# Single changes to a minibinder against a GNAT family acetyltransferase

The target was an acetyltransferase (GNAT) family protein from Micrococcus terreus.

Target sequence: MARTDPERAEVQEFFGLHFADIADIAENAVPVVAHDDLYRPVIPFIRESEGRVVAAALANRPMIAAGSVMMGGKLPNGVDYGPVLDDVYQLDLITVAADHRGQGLGTRLLSAVDAELSARGTRVIFGCVTDEHDVQHLQSFYTAAGFKVLDQGQPLPQFRGRTWVGALDAAPAFYFYRQLPRA

Starting binder: KEEKEVIYPFNYNYVEENYGDSPEFMKKLDDFMKEHGISVVDGRLKITAKKPDFTYHKYLIALHDLEKEKAKQ

The predicted pose of the binder on its target:
């Protein structure tokens, strides 16, 4: 787990090599420690024998969907959904370096995310893919990892009586989600 | 590819209700919003940017940092 700002900077750099959007925007996709009370992230990573990061994932609170709820917004009927944010997480990023694929590293990252979120009592993890390349491969990967993988255009089901989205500036190619064991 | 325009479900009334009486807070937030192409339409945020979702993350972080700063007073 990347728990320190130096570790998180290494993971941020790794994501920047594999996602052009992150490198281009210059903002940290990976939260700094000072923002943990906002994001509450889970950041597993794997190093090769020479110490270079070769695989990493980021799960955090679903900031796109939850911003107003996190800032004290209320649903119709005055329901306070503050506690709901502890139950629903987004898998924001996951990648494995091309020369290390096919070795089960992605599965190890997801198992680490599941273990941490289950310990926190999180009930749902979801994500979306916005890149239309390799859709069938990615659908197969998430299916094999135990996610329910949805068809293009299919929205997430409601969780805790609320609608969830993973992105608003692009139409996701597909959503995926999984319910976690209750703690 | 150029710029996109997205309306976010953020409830701007939260800001007005909790911080509307602080001119310093509101000015800092307003300056940030103008700098990043963020406006308020019908109580929600409208963001114009190449990657509005990233700008929205910046907004949430900036608001959170301003809240922490004010809480230290």
């Amino acid at each position: 787990m990347a728990r320190t700002d130096p570790e998180r900077a290494e993971v941020q750099e790794f994501f920047g090599l594999h996602f052009a959007d992150i490198a281009d925007i210059a903002e940290n996709a990976v939260p700094v420690v000072a923002h943990d009370d906002l994001y509450r992230p889970v950041i597993p990573f794997i190093r090769e024998s020479e110490g270079r990061v070769v695989a990493a994932a980021l799960a955090n609170r679903p900031m796109i969907a939850a911003g107003s709820v996190m800032m004290g917004g209320k649903l119709p009927n005055g329901v306070d959904y503050g506690p709901v944010l502890d139950d629903v997480y987004q898998l924001d990023l996951i990648t494995v370096a091309a020369d290390h694929r096919g070795q089960g590293l992605g599965t190890r990252l997801l198992s680490a995310v599941d273990a941490e979120l289950s310990a926190r009592g999180t009930r749902v993890i979801f994500g979306c893919v916005t890149d239309e390349h390799d859709v069938q491969h990615l659908q197969s990967f998430y299916t094999a990892a135990g996610f329910k993988v949805l068809d293009q255009g299919q929205p997430l089901p409601q969780f805790r009586g609320r609608t969830w989205v993973g992105a608003l500036d692009a139409a996701p190619a597909f959503y995926f989600y999984r319910q976690l064991p209750r703690a | 590819k150029e710029e996109k325009e997205v309306i976010y479900p953020f409830n701007y009334n939260y800001v007005e209700e909790n911080y509307g009486d602080s001119p310093e807070f509101m000015k800092k937030l307003d300056d940030f919003m103008k700098e990043h192409g963020i406006s308020v339409v019908d109580g929600r945020l409208k963001i114009t940017a190449k990657k509005p979702d990233f700008t929205y993350h910046k907004y949430l972080i900036a608001l959170h940092d301003l809240e922490k700063e004010k809480a230290k007073q």

All structures and binding outcomes here were computed, and none was tested by experiment.

Trial 1. When Y8K was introduced into the binder, predicted binding weakened. Tyr8, on the first strand, had rested against target Leu168, whereas lysine found no stable partner. The pose shifted, and binder Lys4 and Val6 also lost their packing on target Leu168 or Asp169. The ring probably helped seat the whole strand. The starting design remained the current lead.

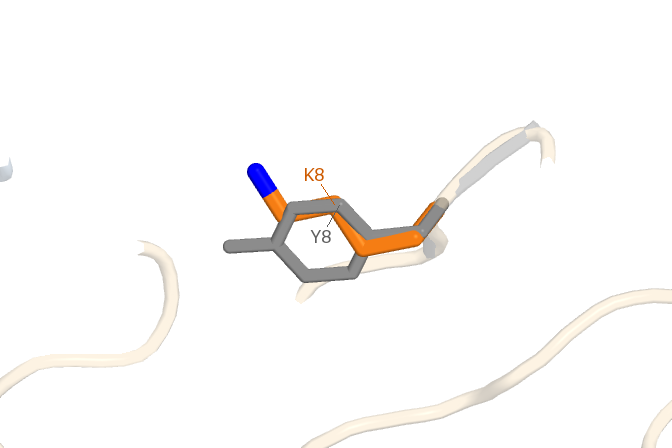
Y8K, with the old binder laid onto the new pose, the old side chain gray and the new one orange; target residues, blue in the close-ups, are too distant to be drawn here. Each close-up shows one of several predicted models, with close polar atoms joined by dashes; the discussion ignores those that don't recur across predictions.

Trial 2. Predicted binding under P9T was about the same. This loop proline only grazed target Ile64, Ser68 and Leu168, and threonine grazed just Ser68, so there was probably little to lose. The change was not kept.

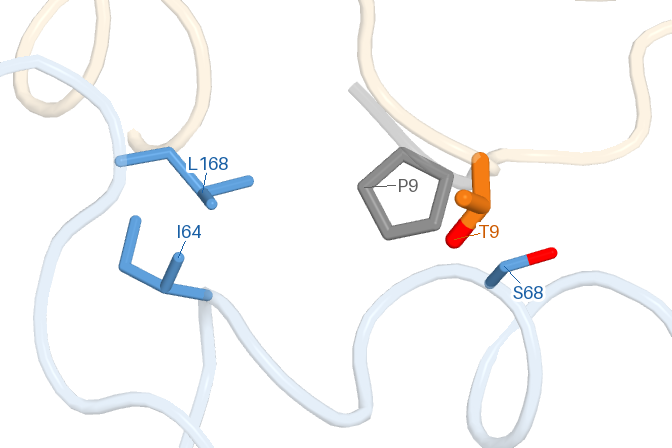
P9T, with target Ile64, Ser68 and Leu168.

Trial 3. V6D was expected to weaken binding. Val6, on the first strand, had packed against target Leu168 and Asp169. Aspartate held neither, and binder Lys4 lost its packing on Asp169. A carboxylate likely sat poorly beside a leucine and another acid, and valine stayed.

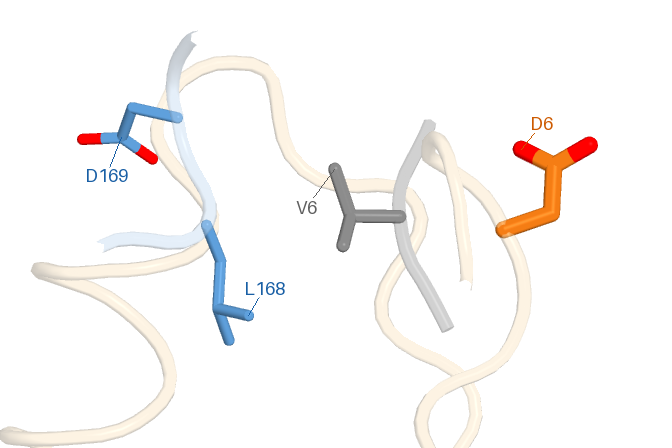
V6D, with target Leu168 and Asp169.

Trial 4. With Y14L in the binder, modelled binding stayed roughly level. Tyr14, in the first helix, had lain against target Met71 and Gly72. Leucine met target Pro76 instead, while binder Val15 picked up Met71. One nonpolar arrangement seemed to substitute for another, and the current lead was unchanged.

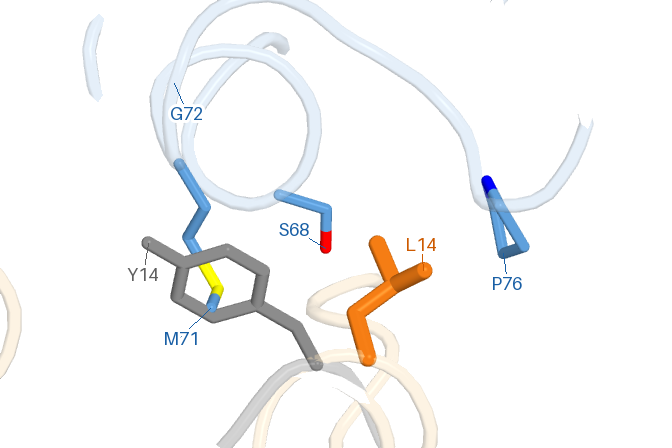
Y14L, with target Ser68, Met71, Gly72 and Pro76.

Trial 5. Predicted binding under V6N was impaired. Asparagine still touched target Leu168 and hydrogen-bonded to its backbone, but it let go of Asp169, as did the packing from binder Lys4 and Pro52. Binder His57 also lost its hydrogen bond to target Tyr39. Since a neutral amide fared worse too, charge was probably only part of the trouble at position 6. Valine was retained.

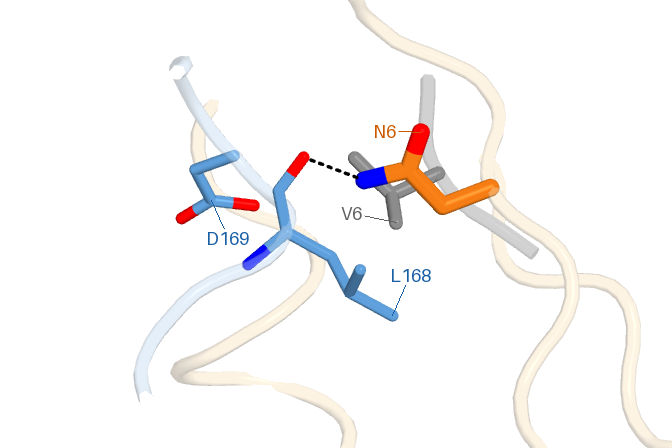
V6N, with target Leu168 and Asp169.

Trial 6. K4N was expected to leave binding much as it was. Lys4, on the first strand, had packed on target Asp169 and hydrogen-bonded to its backbone, while asparagine hardly reached it. Elsewhere, binder Lys68 gained a salt bridge to target Asp37. Either that compensated or the Lys4 contacts mattered little. The change was set aside.

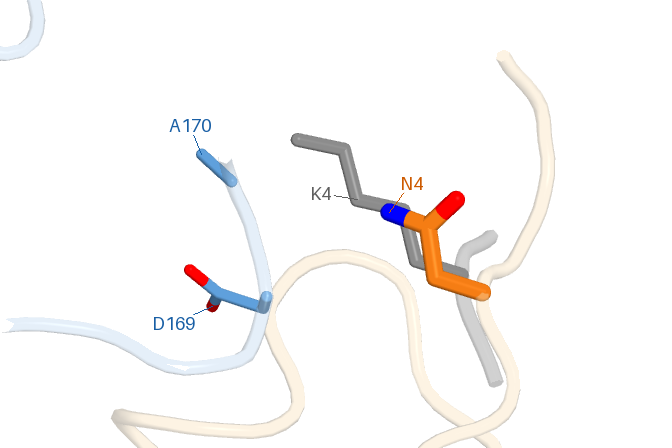
K4N, with target Asp169 and Ala170.

Trial 7. When E67R was introduced, computed binding stayed about the same. Glu67, late in the third helix, had only brushed target Met71. Arginine packed on that residue and hydrogen-bonded to its backbone, and binder Asn11 gained hydrogen bonds to target Ser68 and Lys74. The added contacts brought no clear benefit, and the starting design stayed in place.

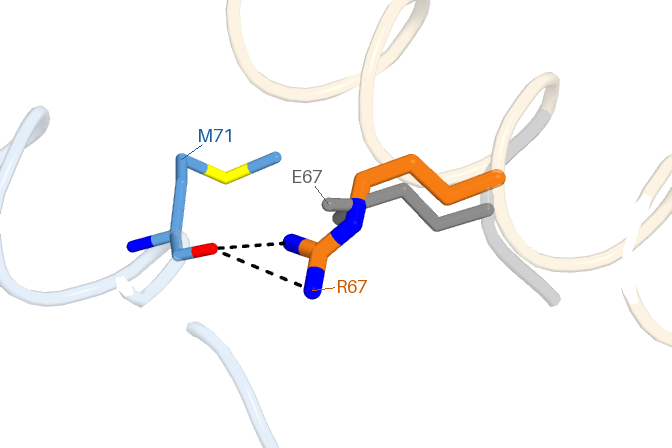
E67R, with target Met71.

Trial 8. Predicted binding under E67M was greatly improved. Where glutamate had skimmed target Met71, methionine packed on Met70. The binder's loop also settled in, with Pro9 on target Leu168, Phe10 on Met70 and Asn11 on Met71, although binder Asp53 and Tyr56 left target Ile64 and binder Leu60 left target Met63. This methionine-rich helix apparently preferred a nonpolar neighbor to either charge. The variant became the current lead.

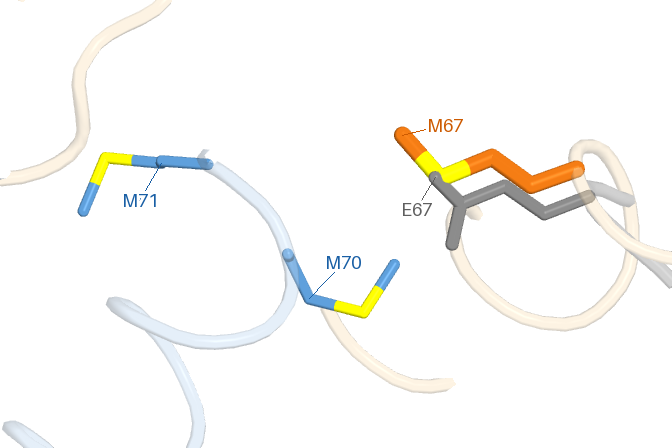
E67M, with target Met70 and Met71.

Trial 9. Y14E was expected to weaken binding relative to the new lead. Glutamate kept the tyrosine's contact with target Met71 but lost Gly72, and the packing just gained by binder Pro9, Phe10 and Asn11 came undone. Given that leucine had been tolerated in the starting design, position 14 probably needed nonpolar bulk more than a ring as such. Tyr14 stayed.

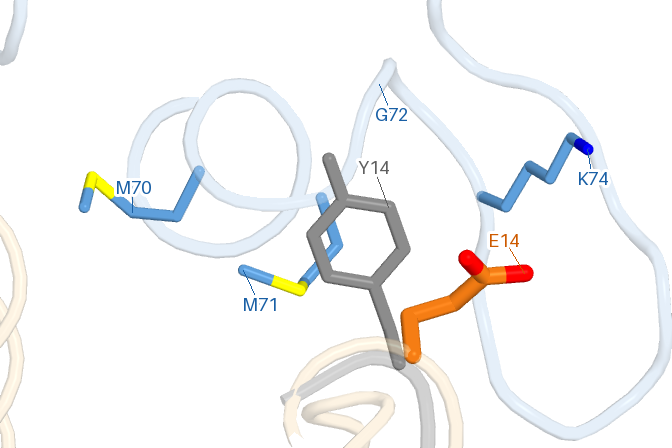
Y14E, with target Met70, Met71, Gly72 and Lys74.

Trial 10. With K51H in the binder, predicted binding improved. Lys51, in the loop before the third helix, had formed a salt bridge with target Asp21 in the starting design, but in the current lead it made only glancing contact with target Asp24 and Asp169. Histidine packed on target Ile25. A compact ring on a hydrophobic residue was plausibly worth more than a poorly paired charge. The current lead now carried E67M and K51H.

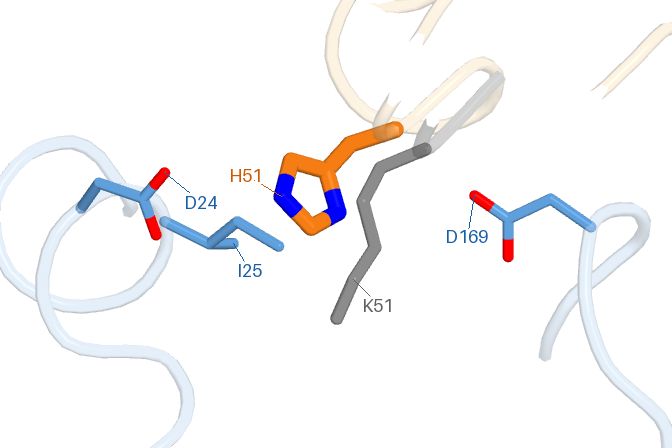
K51H, with target Asp24, Ile25 and Asp169.

Trial 11. Modelled binding under L60Y was severely impaired. Leu60, midway along the third helix, had fitted against target Ala66, Gly67 and Met70. Tyrosine lay on target Met63 and Gly67 and hydrogen-bonded to the glycine's backbone. However, binder Tyr8, Pro9 and Phe10 lost their packing on target Met63, Leu168 and Met70, respectively. The ring was probably too large for this close approach between helices, and leucine was retained.

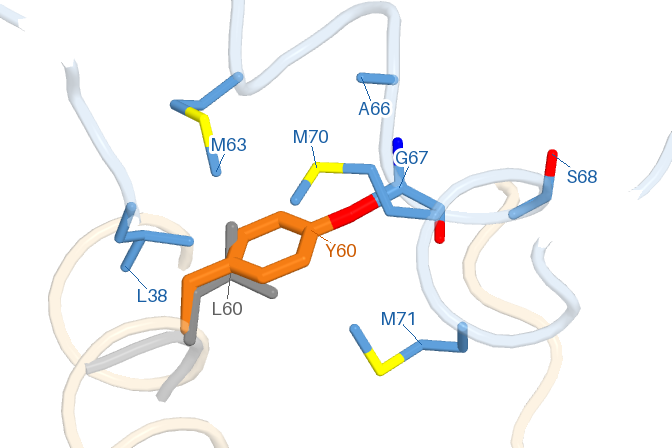
L60Y, with target Leu38, Met63, Ala66, Gly67, Ser68, Met70 and Met71.

Trial 12. M67V was expected to leave binding about as it was. The shorter valine scarcely reached target Met70, on which methionine had packed. The earlier gain at position 67 therefore may have owed more to replacing a charged side chain with a nonpolar one than to that particular contact. The current lead kept Met67.

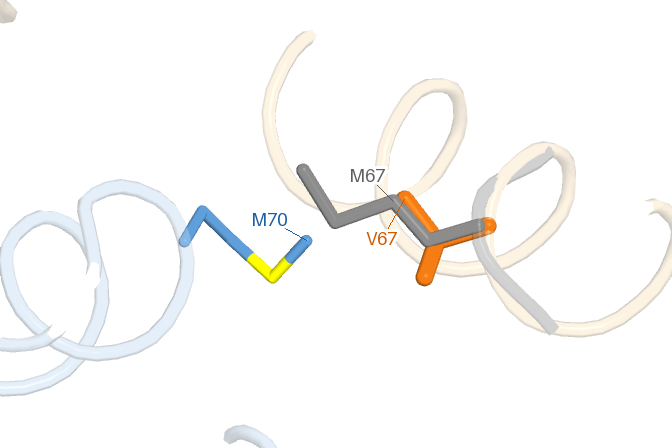
M67V, with target Met70.

Trial 13. When V6E was introduced, predicted binding weakened. Glutamate touched target Asp169 but gave up valine's contact with Leu168. Binder Lys4 lost its packing on Asp169, and Tyr8 slipped off target Met63. Like aspartate and asparagine, it suggested that this strand position needed a nonpolar side chain. The change was dropped.

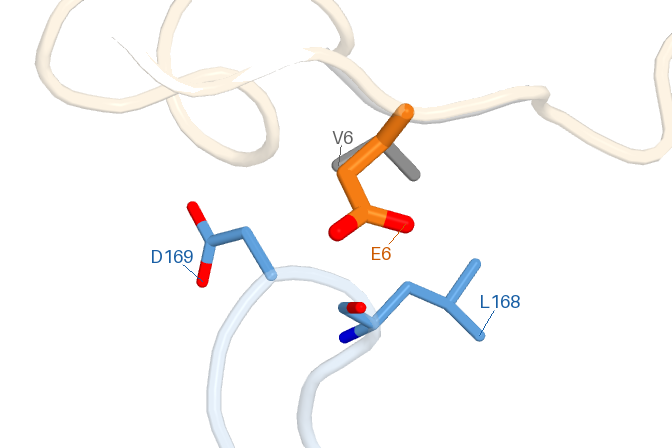
V6E, with target Leu168 and Asp169.

Trial 14. Computed binding under I61L was much weaker. Leucine packed on target His35 and Tyr39, just as Ile61 had from the third helix. The losses lay elsewhere, with binder Tyr8 and Tyr56 leaving target Met63 and binder Asn11 leaving target Pro76. Different branching may have nudged the helix, but the local contacts did not explain so large a drop. Isoleucine stayed.

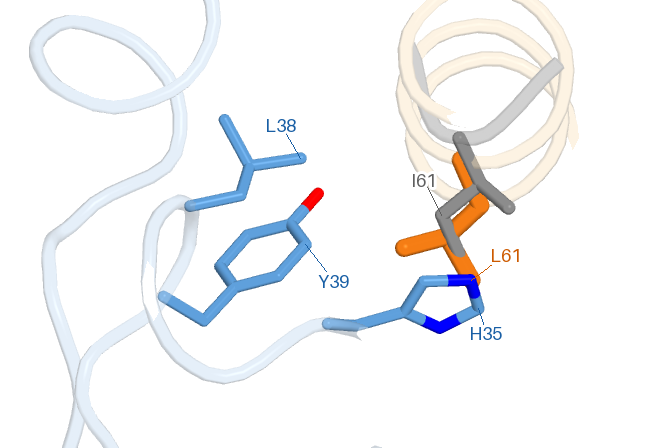
I61L, with target His35, Leu38 and Tyr39.

Trial 15. K68R was expected to weaken binding sharply. Lys68, near the end of the third helix, had formed a salt bridge with target Asp37. Arginine kept the charge but hydrogen-bonded to the backbone of target Ala34 instead. Losing the ion pair probably contributed, although gaining it alongside K4N had brought no net benefit, so the size of the effect remained uncertain in origin. Lysine was retained.

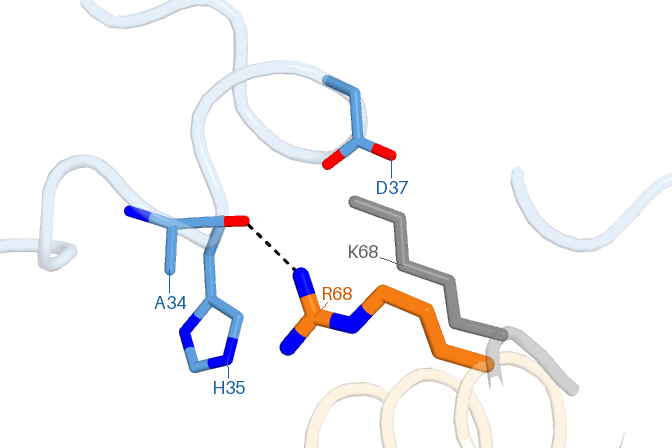
K68R, with target Ala34, His35 and Asp37.

Trial 16. With I61F in the binder, predicted binding fell steeply. Phenylalanine kept target His35 and Tyr39 and added Leu38, but binder Tyr8, Phe10 and Tyr14 lost target Met63, Met70 and Gly72, respectively. As with leucine, local contacts survived while distant ones opened, suggesting that isoleucine's shape helped set how the binder lay. The current lead was unchanged.

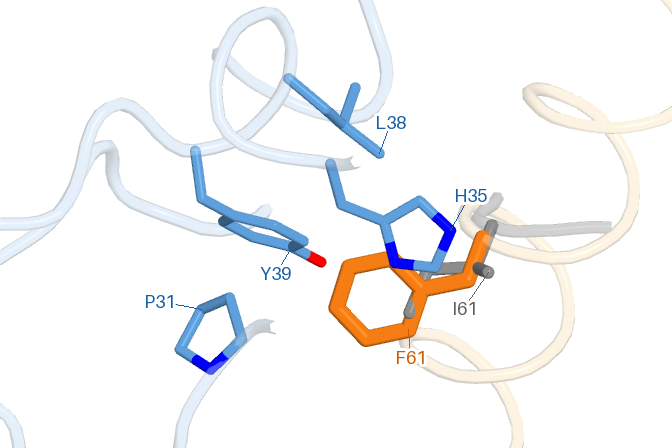
I61F, with target Pro31, His35, Leu38 and Tyr39.

The best design overall carried E67M and K51H, and it was predicted to bind far better than the start, with a confidently modelled interface.

Final binder: KEEKEVIYPFNYNYVEENYGDSPEFMKKLDDFMKEHGISVVDGRLKITAKHPDFTYHKYLIALHDLMKEKAKQ

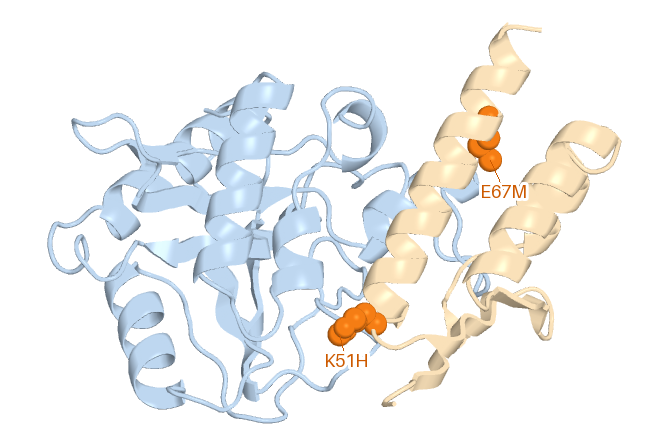
The final complex, with the target pale blue, the binder pale orange and the side chains changed by E67M and K51H as orange spheres.

For this target, the predictions favored closely fitted nonpolar side chains along the helix running through target Met63 to Met71. On the binder, that meant leucine at 60, methionine or valine at 67, and tyrosine at 14, where leucine also served in the starting design. Binder Val6 and Tyr8 covered target Leu168, and histidine at binder position 51 suited target Ile25. Toward the target's other flank, the predictions favored isoleucine at 61, against His35 and Tyr39, and lysine at 68, paired with Asp37.

Polar contacts from binder Asp53 to target Leu168 and Asp169, His57 to target Tyr39, His64 to target Asp37 and Asp65 to target His35 were present in both the starting and final designs, but those binder residues were never varied. Binder positions 4 and 9 each tolerated the substitution tried.

The predictions argued against polar residues at binder position 6, the charged residues tried at 8, 14 and 67, and bulky rings at 60 and 61. Even the conservative I61L and K68R were costly, and a new hydrogen bond was no guarantee of better predicted binding, particularly when packing elsewhere was lost.